# Substitutions in a minibinder against a Chloroflexota reverse transcriptase-like protein

A loop arginine, met by two binder helices at once, was the most distinctive residue of this site on a reverse transcriptase-like protein from Chloroflexota. All structures and binding outcomes here were computed, not measured.

Target sequence: MSPEGRPIIRLLFDGGSRGNPGPGYGTYRVDFPEGNFFYDYLDFDRRMTSNEAEYQTLLTGLDTLLSLLQRTGKDPRDYKLEVLGDSALVLSQVSGAWKARNPRMRRLRDEVRERLSQFGEYELVQVPRSLSVRYLGH

Starting minibinder, 87 residues: MSEKKKPLLEESKVEFENKKAEVKALGEGAEELIKELEKAFKAFVELVEKNPKVTVAEIDKILDKLGESENVEELIMALKQLVQKYQ

Computed backbone of the complex, before any changes:
Amino acid sequence: MSPEGRPIIRLLFDGGSRGNPGPGYGTYRVDFPEGNFFYDYLDFDRRMTSNEAEYQTLLTGLDTLLSLLQRTGKDPRDYKLEVLGDSALVLSQVSGAWKARNPRMRRLRDEVRERLSQFGEYELVQVPRSLSVRYLGH
Amino acid sequence: MSEKKKPLLEESKVEFENKKAEVKALGEGAEELIKELEKAFKAFVELVEKNPKVTVAEIDKILDKLGESENVEELIMALKQLVQKYQ
Repeated sequence: MSPEGRPIIRLLFDGGSRGNPGPGYGTYRVDFPEGNFFYDYLDFDRRMTSNEAEYQTLLTGLDTLLSLLQRTGKDPRDYKLEVLGDSALVLSQVSGAWKARNPRMRRLRDEVRERLSQFGEYELVQVPRSLSVRYLGH
Repeated sequence: MSEKKKPLLEESKVEFENKKAEVKALGEGAEELIKELEKAFKAFVELVEKNPKVTVAEIDKILDKLGESENVEELIMALKQLVQKYQ
């Protein structure tokens, strides 16, 4: 770890479904410390609960970010990842503040934790829905 | 309501919405089960809010059933039994 601390990557995610359950969708955005960013809109093309869509959106964003770092010769251990979202369930289960009592959610939690563990540091930040909508609105 | 119970009750409400969505995914015929589940869960919430004798362990057990139970009728029964215990 560098004595000055790690540069920070920020990942904001918001998933949902049309109906609950219903066709799943999501949006995530990744901001790099250099000021560049990318985002994507996801259509999961299947029925899911809104909570499953939140998890899948976060997982997709993490996988895309990790793939990008690998392709550009960068080590995720050199970064702190800040994960922002308005999903109390996802953030609380990933942090351990809540048990993942549903086996399907527990599997998703473990997958997210595995990706987070590849970074040098990470932090989970719950943000208000209004901020999530404004930030991801583009 | 105690400081330990309030967070568990909030977690219960979130788990309940997820369980309700899972039951809706079962398709037609689920509407009556959803109505029964909603009624039972509302009674559980009111019980926890009004009765200090309900224990943290009892609330946690309901949370386990909300997340783990594949049998909605068993979940409804567990909610009703807890409410009945304190009637």

That arginine was target R101. From binder helix 3, L63 lay against it, D60 and D64 formed salt bridges with it, and D60 added a backbone hydrogen bond to it and a salt bridge to target K99. From binder helix 1, E11 also paired with R101 while resting on target W98.

Further along helix 1, V14 sat against target L89 and W98, E15 hydrogen-bonded to target Q93, and N18 to target N51. Binder A21 met target N20 and T49, while E22 hydrogen-bonded to target N102 and paired with target R104. Each trial altered the working design, meaning the best one so far, and substitutions always name binder residues.

Trial 1. Bearing E11H/L63M, the binder was predicted to bind far less strongly. Both original residues had touched target R101, and the variant could not be placed reliably on the target. Histidine lacks glutamate's negative charge, so a lost salt bridge was a plausible cause, though the methionine may have contributed. The starting design was retained.

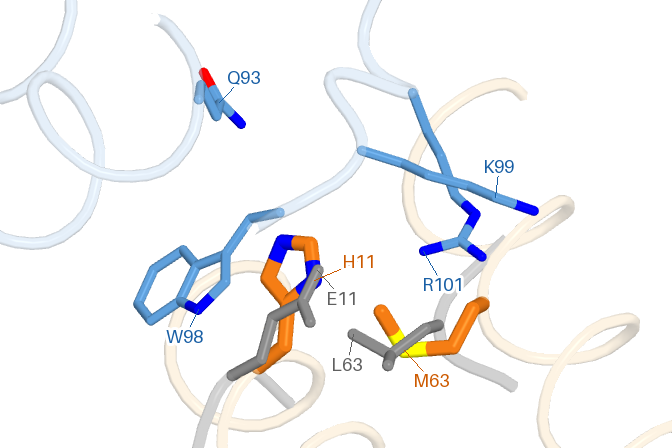
E11H/L63M, with old side chains in gray, new ones in orange, and target Q93, W98, K99 and R101 in blue. Throughout, dashed lines are the polar contacts of just the one model drawn; some don't hold up in repeat predictions, and the text doesn't count them.

Trial 2. For E17T, predicted affinity was compromised. E17, on helix 1, had only grazed target N20, and the variant's placement was uncertain, so the contacts did not explain the loss. Threonine's poor helix-forming tendency was one possible reason. Glutamate stayed.

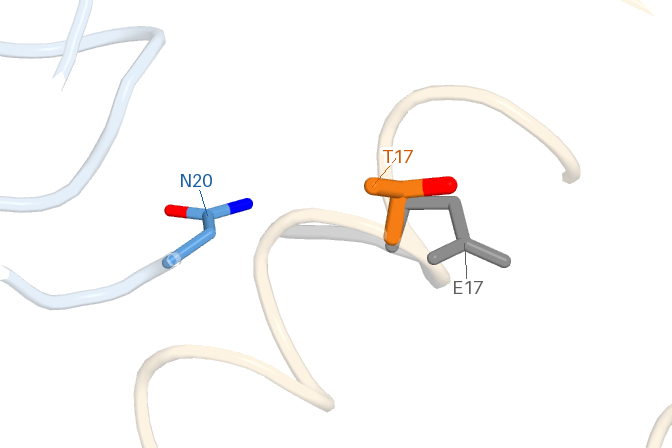
E17T beside target N20.

Trial 3. What V14F/E15Y/L79I did to modelled binding was weaken it greatly. Aromatic rings replaced the valine against target L89 and W98 and the glutamate bonded to target Q93, while L79, on helix 4, had made no lasting target contact. The rings may have crowded the interface, but no dependable complex emerged to show it. The set was dropped.

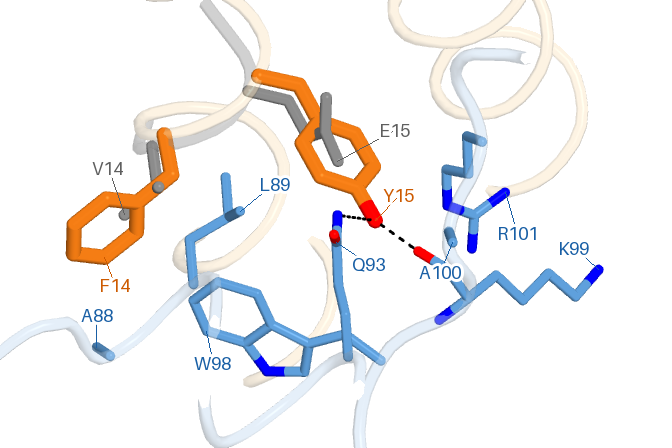
V14F/E15Y among target residues including L89, Q93 and W98.

Trial 4. A25T/D64F was a large predicted setback. A25, on helix 1, had only brushed target P21 and R47, whereas D64 had paired with target R101. Replacing that acid with a nonpolar ring was the more obvious suspect, but the substitutions were not separated and the new pose was unresolved. Neither was kept.

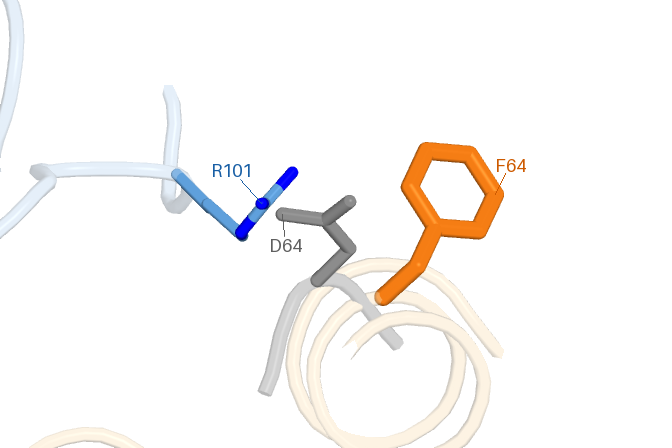
D64F beside target R101.

Trial 5. The binder was altered by E11M/E22K/G67N, and its predicted grip was loosened severely. The variant, which found no settled pose, gave up an acid at target R101 and put a positive charge where E22 had paired with target R104. Both changes seemed ill suited to a basic surface. G67, on helix 3, had merely skimmed target R101, N102 and P103. All three substitutions were discarded.

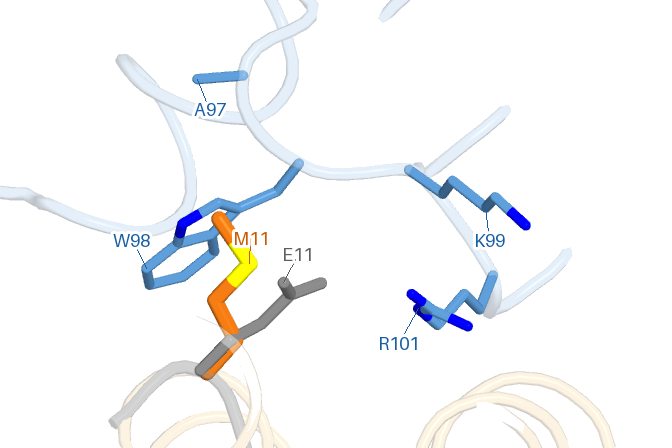
E11M, overlaid on the earlier design's pose, near target W98, K99 and R101.

Trial 6. Carrying G67T alone, the binder was expected to bind much less strongly. Glycine's faint contacts offered little explanation, and the variant had no trustworthy placement. Threonine branches right beside the backbone, a shape that may have fitted poorly between helix 3 and the target loop. Glycine remained.

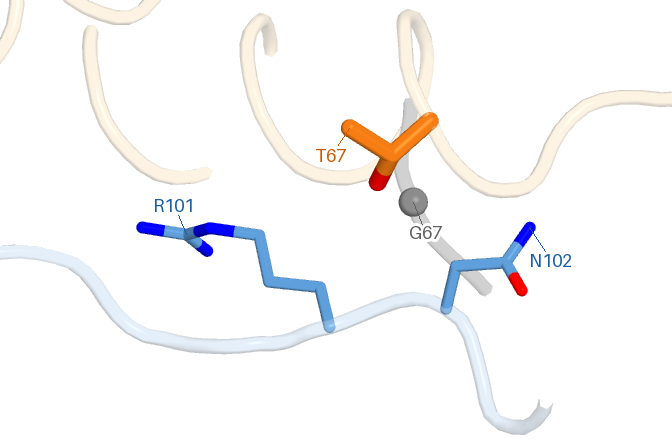
G67T beside target R101 and N102.

Trial 7. For N18D, predicted affinity was improved. In helix 1, the aspartate preserved the hydrogen bond to target N51, packed against that residue, and added a hydrogen bond to target T49. Aspartate is nearly the same size as asparagine, but both of its terminal atoms accept hydrogen bonds, which probably suited this polar patch. N18D entered the working design.

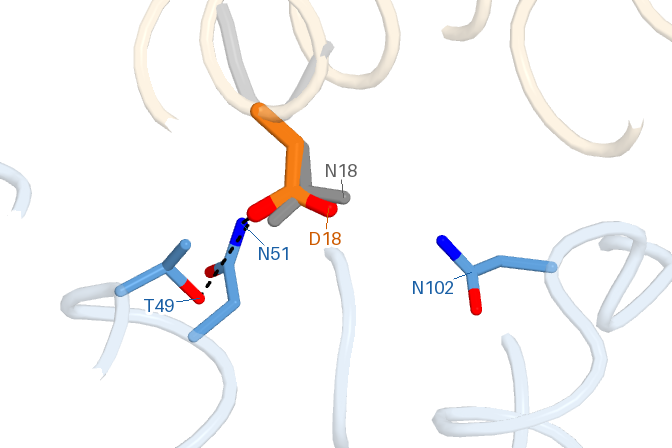
N18D with target T49, N51 and N102.

Trial 8. The effect of E11F/E22S on computed binding was to weaken it sharply. As in trial 5, the helix 1 acids that had paired with target R101 and R104 were both removed, and no reliable pose followed. Any stacking that phenylalanine might have offered target W98 apparently failed to compensate. The pair was rejected.

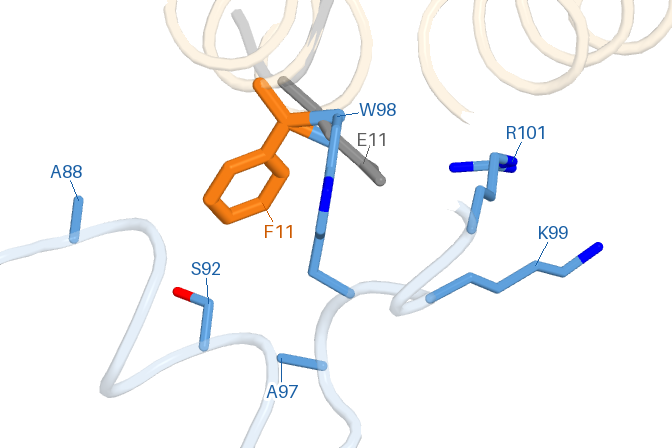
E11F near target residues including W98, K99 and R101.

Trial 9. A25D/L63Q/G67H was, by prediction, a major setback. Of the original residues, only L63 had made substantial contact, against target R101. An arginine has a hydrocarbon stem as well as a charged tip, and glutamine may have covered it less well than leucine. With three substitutions and an uncertain pose, the cause stayed open, and none was carried forward.

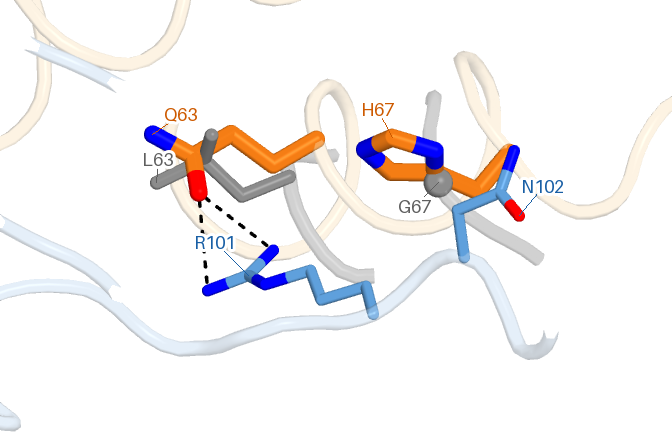
L63Q/G67H beside target R101 and N102.

Trial 10. The binder was changed by E68F, which greatly loosened its modelled grip. E68, on helix 3, had scarcely reached target R101, and the variant could not be positioned with confidence. The contacts did not account for so large a loss, although negative charge near the arginine may have mattered. E68 was retained.

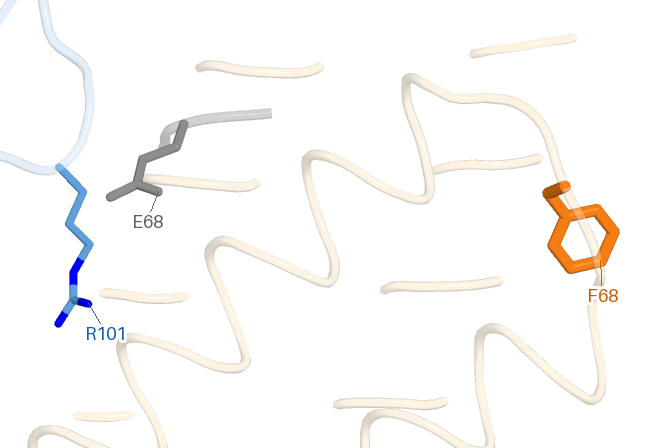
E68F, overlaid on the earlier design's pose, beside target R101.

Trial 11. Bearing A25E/G67W, the binder was predicted to bind more strongly. Two marginal positions now made firm contacts: E25 lay against target P21 and formed a salt bridge with target R47, while W67 covered target R101 and N102. Binder D18 lost its hydrogen bond to target T49. Flat aromatic rings pack well against arginine, so the trouble with threonine at 67 was probably shape more than size. The credit could not be divided, and both substitutions joined the working design.

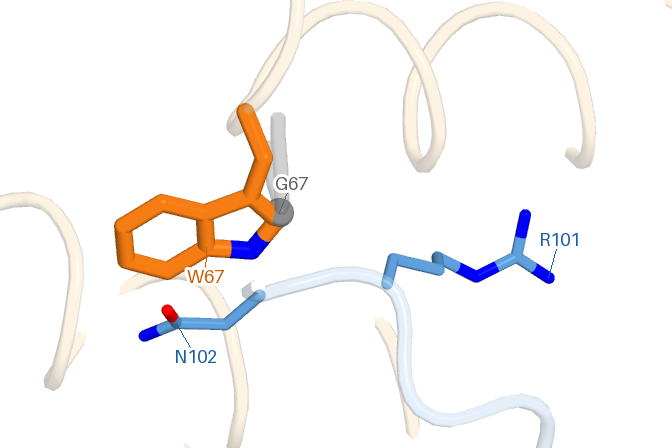
G67W with target R101 and N102.

Trial 12. For E22D/E25M/D60N, computed affinity was improved. E22 had by now no persistent target contact, and the shorter D22 restored the salt bridge to target R104. M25 gave up target R47 but lay across target P21, M48 and T49, a surface plausibly suited to a flexible nonpolar chain. Binder D18 gained packing against target L89 and a hydrogen bond to target N102. N60, however, lost the salt bridges to target K99 and R101 and the backbone hydrogen bond. The gains along helix 1 seemed to outweigh this, and all three substitutions were adopted together.

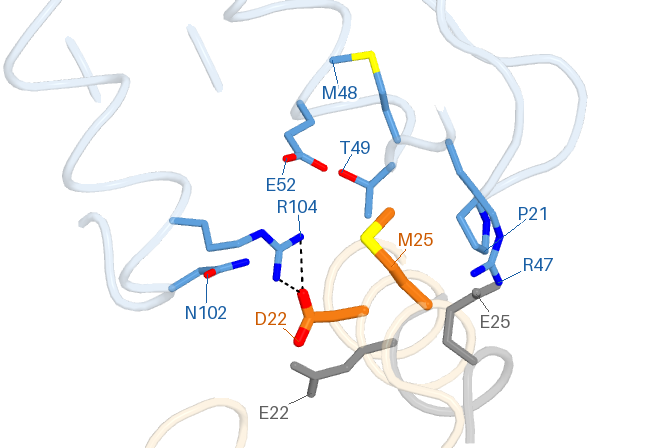
E22D/E25M among target residues including P21, M48, T49 and R104.

Trial 13. What E15D/M25E did to predicted binding was weaken it greatly. D15, probably too short, lost the hydrogen bond to target Q93 and only brushed target R101. E25 regained target R47 at the expense of M48 and T49. Binder D18 let go of target L89 and N102, and binder A21 of target T49. New hydrogen bonds from binder K24 to the target N20 backbone and from binder N60 to target R101 apparently could not compensate. Since E25 had belonged to an earlier gain, it could not simply be blamed. The working design stood.

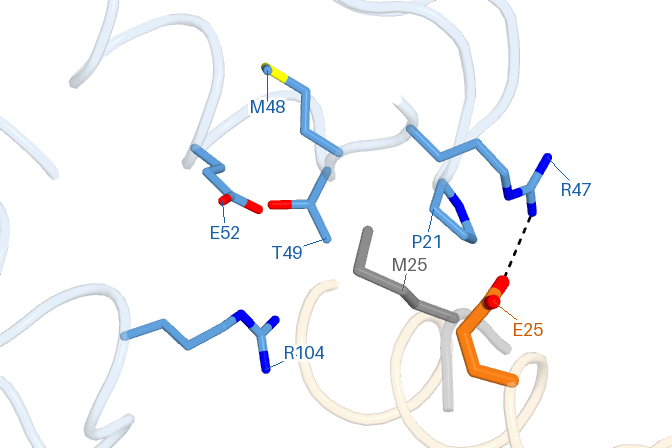
M25E near target residues including P21, R47, M48 and T49.

Trial 14. V14E/E17K/L63A was a predicted setback. E14 still touched target W98, but both it and binder D18 were out of contact with target L89, suggesting that a charge was unwelcome on this nonpolar patch. K17 remained peripheral, and A63 still met target R101. Binder E11 and E15 gained hydrogen bonds to the target backbone at K99 and R101, respectively, without rescuing the variant, which was set aside.

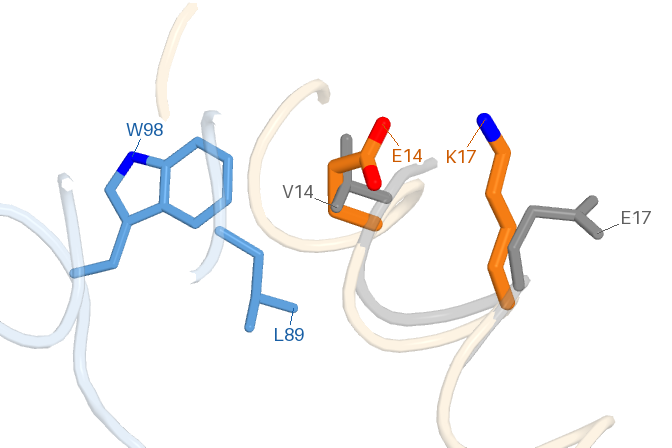
V14E/E17K with target L89 and W98.

Trial 15. The binder was altered by V14F/W67G, and its expected grip was loosened. F14 kept target W98 but met A88 in place of L89, while glycine gave up the packing against target R101 and N102. Binder E15 traded target Q93 for R101, and binder D18 lost target L89 and N102, although binder D22 and E68 picked up contacts. Either the added ring or the missing one could have been responsible, and neither substitution was kept.

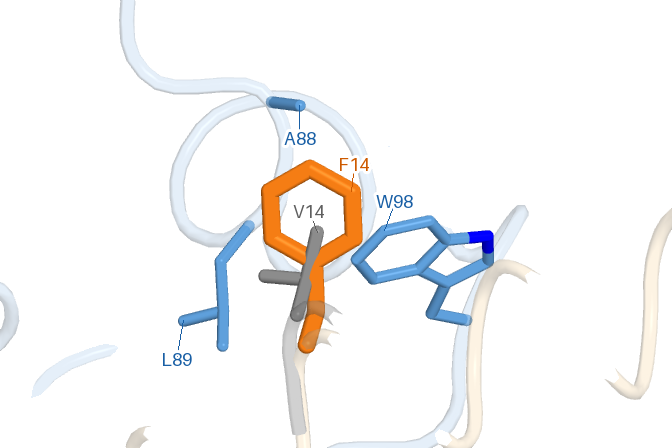
V14F with target A88, L89 and W98.

Trial 16. With E15D/E17K/M25E, the binder was computed to bind far less strongly. This repeated the pair from trial 13 and added a lysine near target N20. No credible pose was available, but the contacts with target Q93, M48 and T49 may have suffered again. The working design was unchanged.

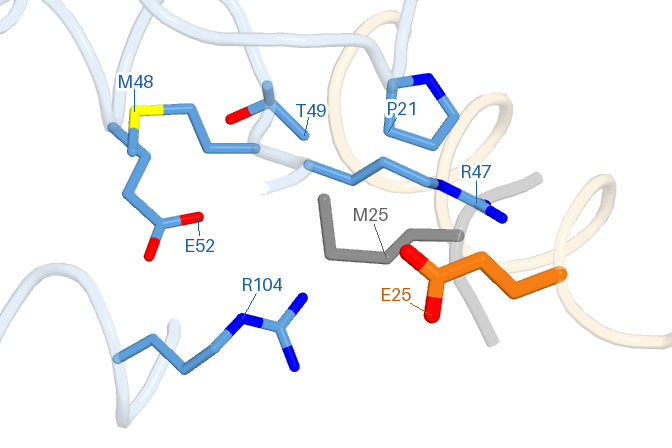
M25E beside target residues including P21, R47 and T49.

Trial 17. For A21L, predicted affinity was severely compromised. Alanine, on helix 1, had fitted against target N20 and T49. A methyl group already in contact may leave little room for leucine, so a clash was a reasonable inference, though the variant's pose was too uncertain to confirm it. Alanine stayed.

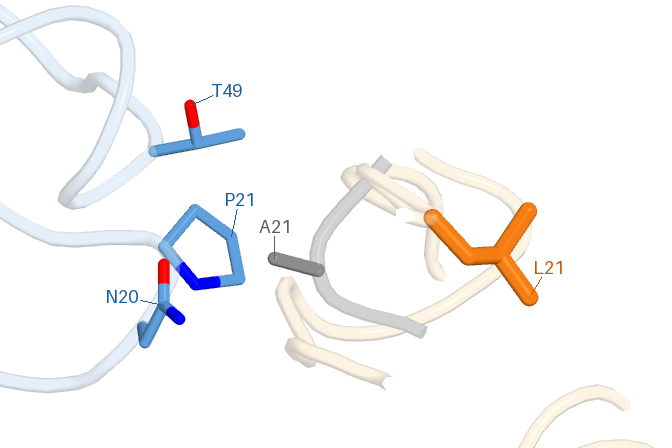
A21L, overlaid on the earlier design's pose, near target N20, P21 and T49.

The best design overall came from trial 12 and carried N18D/E22D/A25M/D60N/G67W relative to the start. It was predicted to bind far better than the starting design, through a confidently modelled interface.

Final sequence: MSEKKKPLLEESKVEFEDKKADVKMLGEGAEELIKELEKAFKAFVELVEKNPKVTVAEINKILDKLWESENVEELIMALKQLVQKYQ

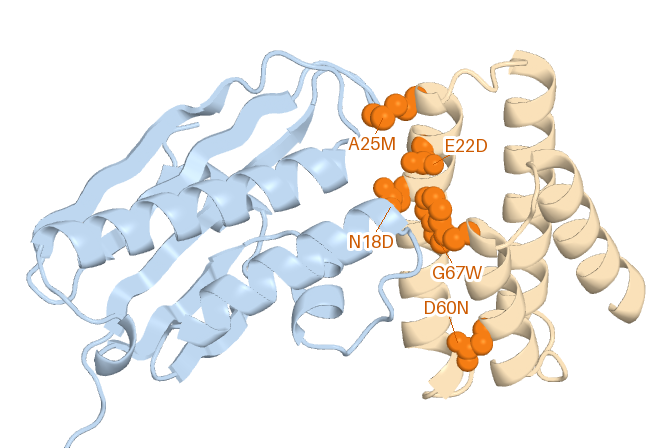
The whole final complex, with the target pale blue, the binder pale orange, and side chains that differ from the start as orange spheres.

The predictions favored a binder that surrounded target R101 with both charge and packing: acids at binder positions 11 and 64, leucine at 63, and tryptophan at 67, which also reached target N102. The acid at 60 was dispensable, at least alongside the other changes of trial 12.

Along helix 1, they favored a compact nonpolar residue at 14 against target L89 and W98, a glutamate at 15 reaching target Q93, and a small alanine at 21. Aspartate at 18, finally bonded to target N51 and N102, was the only gain isolated by a single substitution. An aspartate at 22 paired with target R104, and methionine at 25 covered target P21, M48 and T49, with binder K24 also resting on P21.

The predictions argued most directly against threonine at 17 or 67, leucine at 21 and phenylalanine at 68, each tried alone. Less certainly, because the substitutions came in groups, they disfavored removing the acids at 11, 22 and 64, replacing the glutamate at 15, or putting a charge or an aromatic ring at 14.